# A nanobody at the tail end of an acyl carrier protein

A glutamine sits near the end of the last helix of an acyl carrier protein from a Planctomycetota bacterium, offering an amide that can both give and take hydrogen bonds. Around it lie phenylalanines, glutamates and the chain's short tail. This protein is our target, and the binder is a nanobody.

The target: MGIPTINQRVTAAIAEEFELDSAQITPDARLIEDLGLDSLDSVDLIAALEREFKVKCPEAEARNLRTVGEIFEFVAQLQPA

The starting nanobody: QVQLVESGGGLVQAGGSLRLSCAASGNISYVRNMGWYRQTPGSQRELVATIRVLLGRFAGNTNYVDSVKGRFTISGDNAKNTVYLQMSSLKPEDTAVYYCNLGRIDPDTDEYYNYWGQGTQVTVSS

The two are predicted to dock like this:
Amino acid sequence: MGIPTINQRVTAAIAEEFELDSAQITPDARLIEDLGLDSLDSVDLIAALEREFKVKCPEAEARNLRTVGEIFEFVAQLQPA
Amino acid sequence: QVQLVESGGGLVQAGGSLRLSCAASGNISYVRNMGWYRQTPGSQRELVATIRVLLGRFAGNTNYVDSVKGRFTISGDNAKNTVYLQMSSLKPEDTAVYYCNLGRIDPDTDEYYNYWGQGTQVTVSS
Repeated sequence: MGIPTINQRVTAAIAEEFELDSAQITPDARLIEDLGLDSLDSVDLIAALEREFKVKCPEAEARNLRTVGEIFEFVAQLQPA
Repeated sequence: QVQLVESGGGLVQAGGSLRLSCAASGNISYVRNMGWYRQTPGSQRELVATIRVLLGRFAGNTNYVDSVKGRFTISGDNAKNTVYLQMSSLKPEDTAVYYCNLGRIDPDTDEYYNYWGQGTQVTVSS
């Protein structure tokens, strides 16, 4: 059993926070249209990611995230080198 | 898989200016940084300047080695996926091979990989 990837951890965090089936959380899934999350849910999403990864998310960039794939790339770019 | 194409090096007199360019192509998702390093024979490759990339755009967070602050400026053109190093007030000690660098996260392994250009010679005569 290996260490989960960043993308696996993001998927688990989203599934847990919003009580979604992990199978719904695919890179092309749109946060609003496919997962049913609204703008108020964006606050909870940012908080869940900050908690899971122990990072501070730049809010202006986080607001523009539209798909799970964009979240994956966003979180990966915030990790320490 | 990632290709970096550099241009702009050459011979210049002390006090002069050059602009280096580096265009990135290929698999450029998950790019975290781009920048410039330089190397003289017998020495390790030295960081010159970096610029942060976020979601495929140059984010404006820049870092410079102290010896070039105020003289060199790194910038980017999002439309061309191209980073520039504007070098001004050049000194003979700036003579080196300059390498474009791109740092990328592999999403399947979470490993950080550095990609390098071929290098372009900058020679500053006194």

All structures and binding effects here are model predictions, and experiments might tell a different story. Residues are numbered sequentially along each chain, without an antibody numbering scheme. Every mutation is in the nanobody, and each variant is built on, and compared with, the current lead. That is initially the starting design, which has no reliable placement on the target, so its contacts are unknown.

## The CDR1 loop

How does the nanobody's predicted binding compare after Ser29Leu? It is worse than at the start. A small polar side chain becomes a greasy one, and the complex stays too uncertain to show why that costs anything.

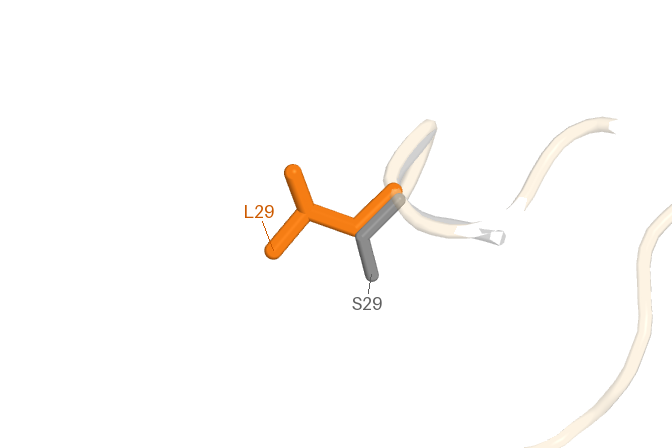
Ser29Leu, with the old binder overlaid on the new placement, the old side chain gray and the new one orange; target residues, blue in these close-ups, are too distant to appear. In every panel, a dashed line is a polar contact in that particular model; the discussion ignores those that don't recur across predictions.

Is the Tyr30Pro variant a weaker or stronger partner for the target? Weaker, the prediction suggests, and still without a dependable placement. Proline removes the aromatic ring and restricts the backbone, either of which could matter.

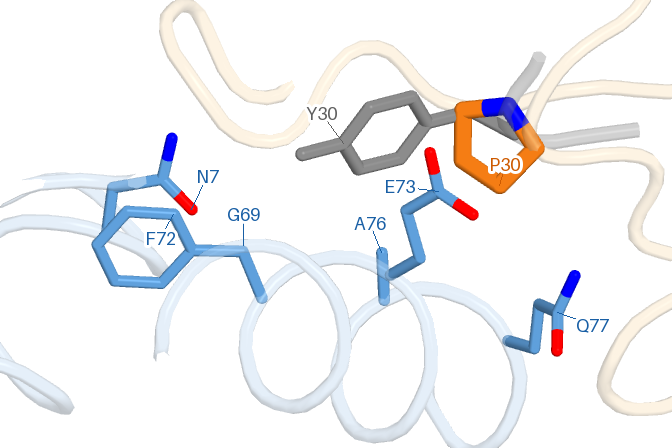
Tyr30Pro, with target residues including Phe72, Glu73 and Ala76.

Would you expect the gentler Tyr30Phe to help the nanobody engage? No, it is predicted to hinder engagement. Only a hydroxyl is lost, but the binding mode remains unresolved, so we cannot assign that group a role.

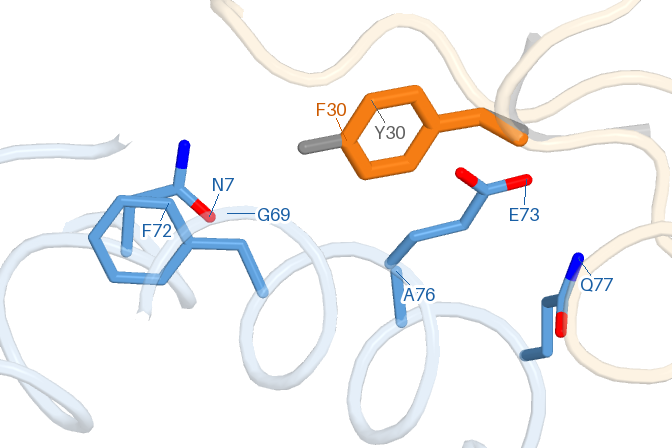
Tyr30Phe, shown with the target's Phe72, Glu73, Ala76 and nearby residues.

## CDR2 and its pairings with CDR1

After Tyr30Asn + Gly56Ser, does the nanobody attach better? No, it is modelled to attach less well, again in no definite position. One mutation removes a ring and the other reduces backbone freedom, and their effects cannot be separated.

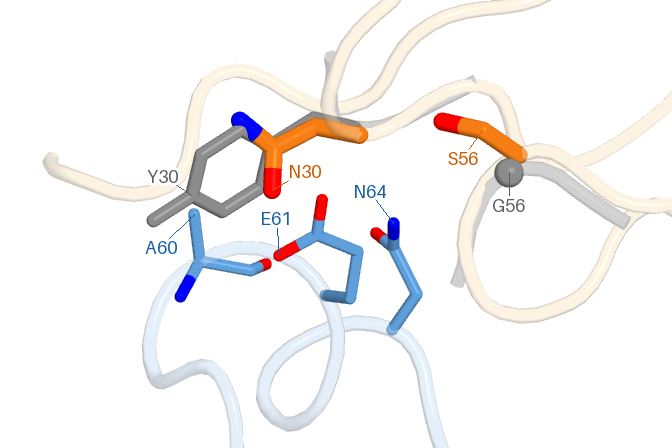
Tyr30Asn + Gly56Ser, with the old binder overlaid on the new placement and the target's Ala60, Glu61 and Asn64 drawn.

What happens to binding when Leu55Asn swaps a hydrophobic side chain for a polar one of similar size? It likely goes down in the model. There is still no trustworthy interface to explain it, and the starting design remains the current lead.

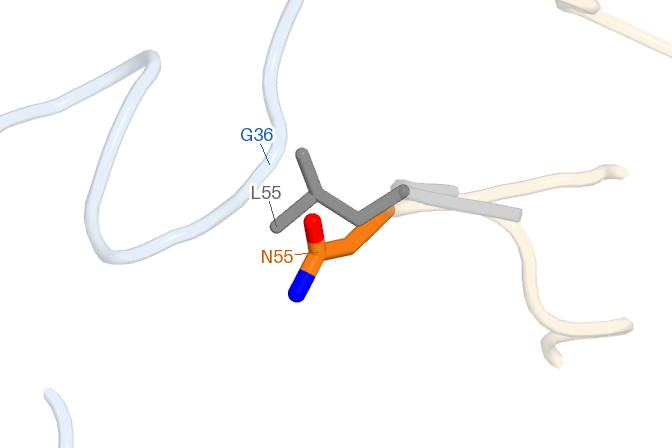
Leu55Asn, with the old binder overlaid on the new placement and the target's Gly36 drawn.

Does Leu54Tyr, one position earlier, improve recognition of the target? Yes, predicted recognition improves greatly, and this variant becomes the current lead. The nanobody now settles into a defined position, with Tyr54 against the target's Pro58, Glu61, Phe74 and Leu78. A broad ring plausibly covers this mostly hydrophobic patch better than leucine can, while its polar tip tolerates the glutamate's company.

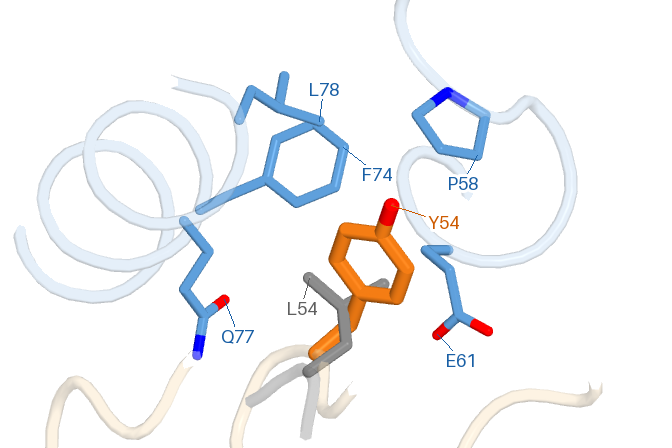
Leu54Tyr, with the target's Pro58, Glu61, Phe74, Gln77 and Leu78.

The nanobody's Tyr30 now rests on the target's Phe72, Glu73 and Ala76, and its backbone hydrogen-bonds to Glu73. How does binding compare following Tyr30Asp? It is predicted to be far worse, and the defined placement disappears. Aspartate offers little packing surface and would bring a negative charge close to Glu73, both likely liabilities.

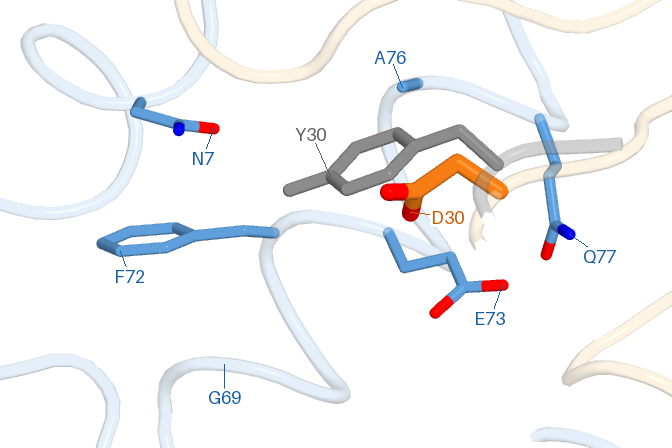
Tyr30Asp, overlaid on the earlier design's placement, with target residues including Phe72, Glu73 and Ala76.

The nanobody's Ser29 only grazes the target's Glu73, while Leu55 lies against Glu70, Glu73 and Phe74 and bonds through its backbone to Gln77. Is Ser29Lys + Leu55Tyr a weaker or stronger partner? Much weaker, by prediction, with no reliable placement left. Tyrosine may be too bulky for leucine's spot on the helix, but the lysine could equally be responsible.

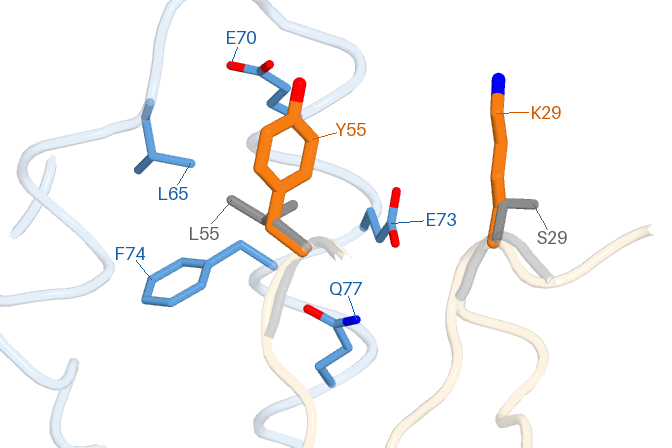
Ser29Lys + Leu55Tyr, overlaid on the earlier design's placement, with the target's Leu65, Glu70, Glu73, Phe74 and Gln77.

## The helix end, the tail and CDR3

The nanobody's Arg32 leans on the target's Gln77 and hydrogen-bonds to the backbone of Gln77 and Gln79. Would you expect Arg32Gln to help? Yes, the model says it should, and it joins Tyr54 in the current lead. Gln32 makes the same contacts, so they do not explain the gain. Perhaps a shorter, neutral side chain reaches those backbone groups at a lower cost in lost flexibility and displaced water.

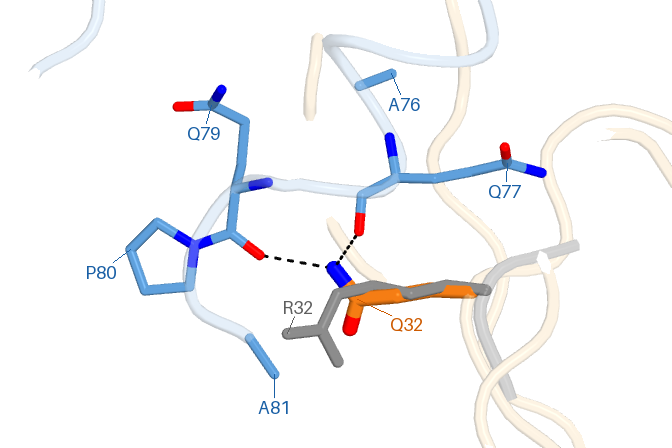
Arg32Gln, with the target's Ala76, Gln77, Gln79, Pro80 and Ala81.

In CDR3, Pro107 brushes the target's Asn7, and Tyr112 sits against the target's Ala81. Does the nanobody attach better after Pro107Leu + Tyr112Glu? No, it is predicted to attach far less well, and its position becomes uncertain. Losing proline may loosen the loop, and glutamate replaces a ring with a negative charge facing an acidic protein. Either could account for the drop.

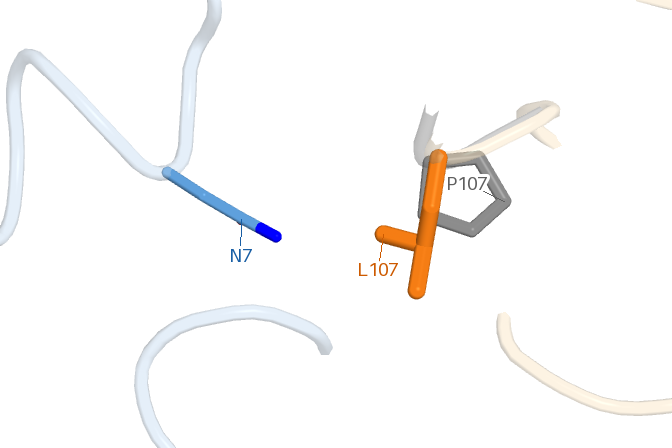
Pro107Leu, overlaid on the earlier design's placement, with the target's Asn7.

The nanobody's Ile105 contacts the target's Ala76. What happens to binding in the Ile105Tyr variant? Predicted binding falls sharply, and the complex no longer has a dependable arrangement. One possibility is that the loop, as it stands in this lead, cannot accommodate the larger ring.

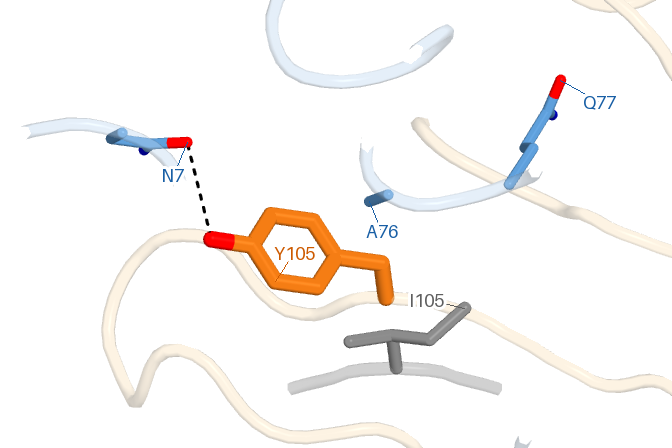
Ile105Tyr, with the target's Asn7, Ala76 and Gln77.

The nanobody's Gly103 makes no lasting contact with the target. Does Gly103Arg improve recognition? No, predicted recognition worsens. Arg103 reaches the target's Ala81, and the nanobody's Gln32, Arg52 and Pro107 gain hydrogen bonds to the backbone of target residues Pro80, Gln79 and Ile6, respectively. However, Tyr30 comes away from the target's Phe72 and Ala76, and Gln32 loses its bond to the target's Gln77. The interface seems to shift, giving up helix packing that the new bonds do not repay.

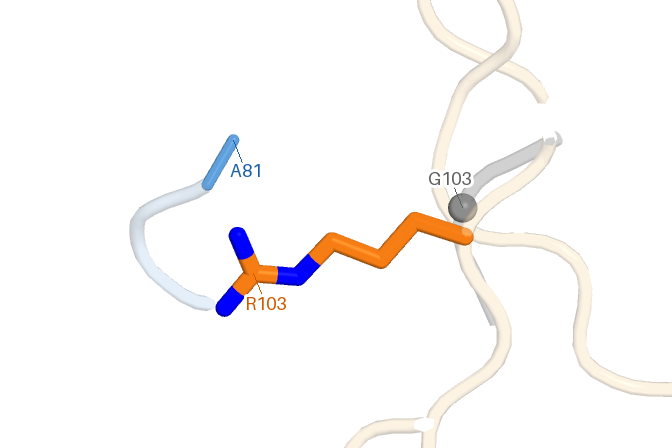
Gly103Arg, with the target's Ala81.

Asn33, in the nanobody's CDR1, also has no persistent target contact. How does binding compare following Asn33Ala? It is predicted to be comparable, and the current lead stays. Ala33 makes no steady contact either. Neighboring Gln32 loses its bond to the target's Gln77 backbone, which suggests that this bond is dispensable.

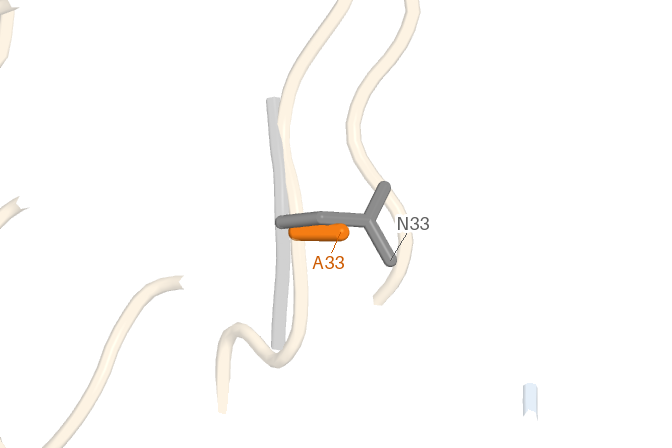
Asn33Ala, with no target residue near enough to be drawn.

In the current lead, Gly103 still has no steady partner and Ile105 still meets the target's Ala76. Is Gly103Arg + Ile105Tyr a weaker or stronger partner? Stronger, the prediction indicates, and both mutations are carried forward, although each was unfavorable alone.

Tyr105 spans the target's Ile6 and Ala76, while Arg103 only skims Ala81. The nanobody's Tyr112 moves from the target's Ala81 to Gln79 and bonds to the backbone of Ala76, and Arg52 gains a bond to the target's Gln79 backbone. Meanwhile, the nanobody's Asp110 stops packing against the target's Ile6, and Gln32 gives up its bond to Gln77. Replacing the flexible glycine may reshape CDR3 so that the ring fits, with the ring in turn making that shape worthwhile.

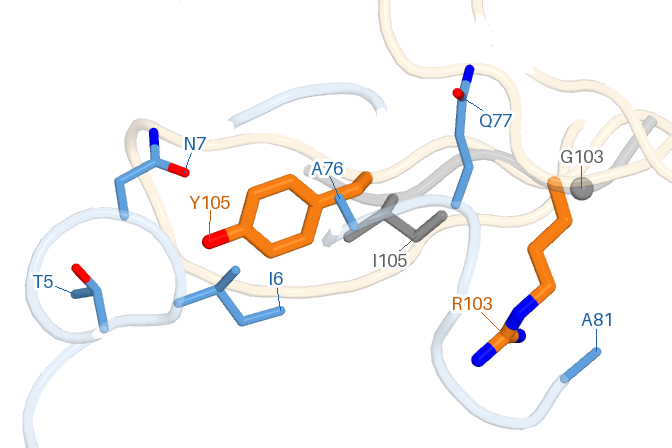
Gly103Arg + Ile105Tyr, with target residues including Ile6, Ala76 and Ala81.

## Around the target's Gln77

The nanobody's Gln32 now lies against the target's Gln77 and Ala81 and bonds to the backbone of Gln79. Would you expect Gln32Arg, restoring the original residue, to help? No, it is predicted to hinder engagement severely. Arg32 keeps those contacts, but the nanobody's Arg52 and Tyr112 both lose their hold on the target's Gln79. A long, charged side chain may disturb its neighbors here, which would fit the earlier preference for glutamine.

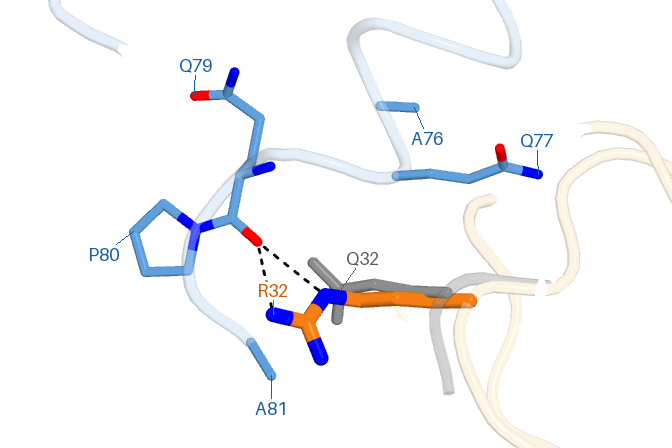
Gln32Arg, with the target's Ala76, Gln77, Gln79, Pro80 and Ala81.

Val53, in CDR2, makes only glancing contact with the target's Gln77. Does the nanobody attach better after Val53Ala? No, it is modelled to attach less well. Ala53 keeps the light contact, but the backbone bond from the nanobody's Tyr30 to the target's Glu73 disappears. Valine may therefore act as a support that holds the neighboring loop in position.

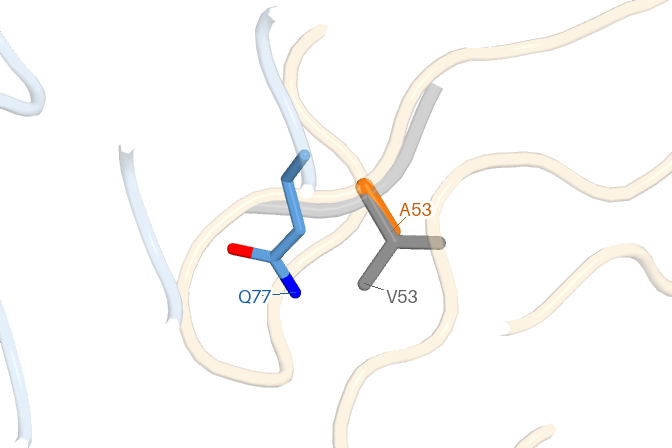
Val53Ala, with the target's Gln77.

The nanobody's Arg52 hydrogen-bonds to the backbone of the target's Gln77 and Gln79. What happens to binding with Arg52Gly? It is expected to go down. Gly52 has no side chain and makes no lasting contact. Arginine probably suits this spot because its long reach and multiple donors can satisfy the carbonyls exposed where a helix ends.

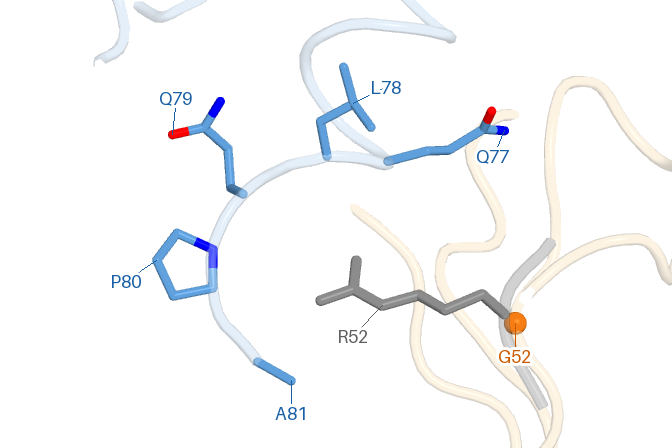
Arg52Gly, with the target's stretch from Gln77 to Ala81.

The nanobody's Tyr30 covers the target's Phe72, Glu73 and Ala76, with a backbone bond to Glu73, and Tyr105 touches the target's Ile6 and Ala76. Does Tyr30Trp + Tyr105Ile improve recognition? No, predicted recognition worsens.

Trp30 preserves tyrosine's contacts, while Ile105 meets the target's Ala76 and Gln77 but misses Ile6. The nanobody's Pro107 gains a backbone bond to the target's Asn7 and Asp110 returns to Ile6, but Tyr112 loses Ala76 and Gln79. Arg103 with Ile105 has already proved unfavorable in the model, so the reversion could explain the result, leaving tryptophan's own effect unknown.

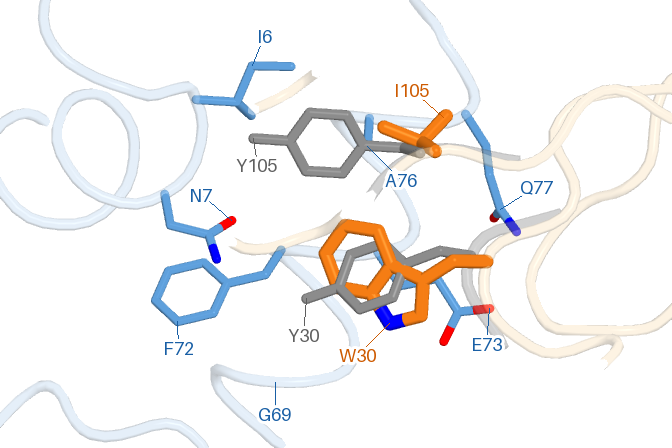
Tyr30Trp + Tyr105Ile, with target residues including Ile6, Phe72, Glu73, Ala76 and Gln77.

## The assembled interface

The best design overall carries Arg32Gln + Leu54Tyr + Gly103Arg + Ile105Tyr. It is predicted to bind far better than the start, with a well-defined interface.

Its sequence: QVQLVESGGGLVQAGGSLRLSCAASGNISYVQNMGWYRQTPGSQRELVATIRVYLGRFAGNTNYVDSVKGRFTISGDNAKNTVYLQMSSLKPEDTAVYYCNLRRYDPDTDEYYNYWGQGTQVTVSS

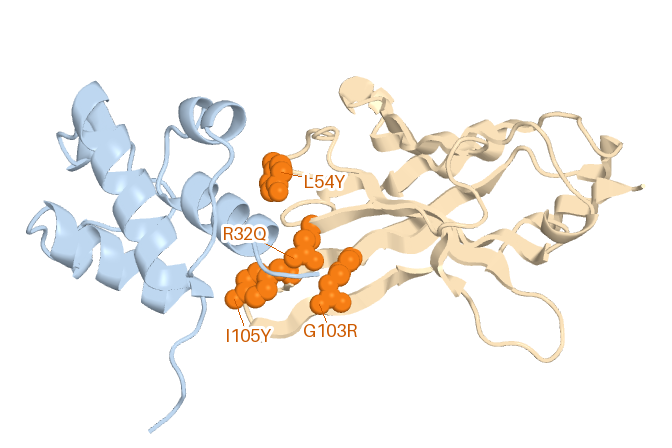
The whole final complex, with the target pale blue, the nanobody pale orange and the side chains that differ from the start as orange spheres.

The predictions favor a binder that covers the target's last helix and hydrogen-bonds to the backbone where it ends. Tyrosine at nanobody position 54, over the target's Pro58, Phe74 and Leu78, is the clearest gain. Tyr30 and Leu55 flank the target's Glu73 and are best kept, with Val53 as a likely support. At the target's Gln77 and Gln79, the preferred hydrogen-bond donors are a neutral glutamine at nanobody position 32 and an arginine at 52. In CDR3, tyrosine at 105 is favored only alongside Arg103, and it shares the target's Ile6 and Ala76 with Tyr112.

The predictions argue against aspartate at nanobody position 30, arginine at 32, trimming the side chains at 52 or 53, and introducing either half of the 103 and 105 pair alone.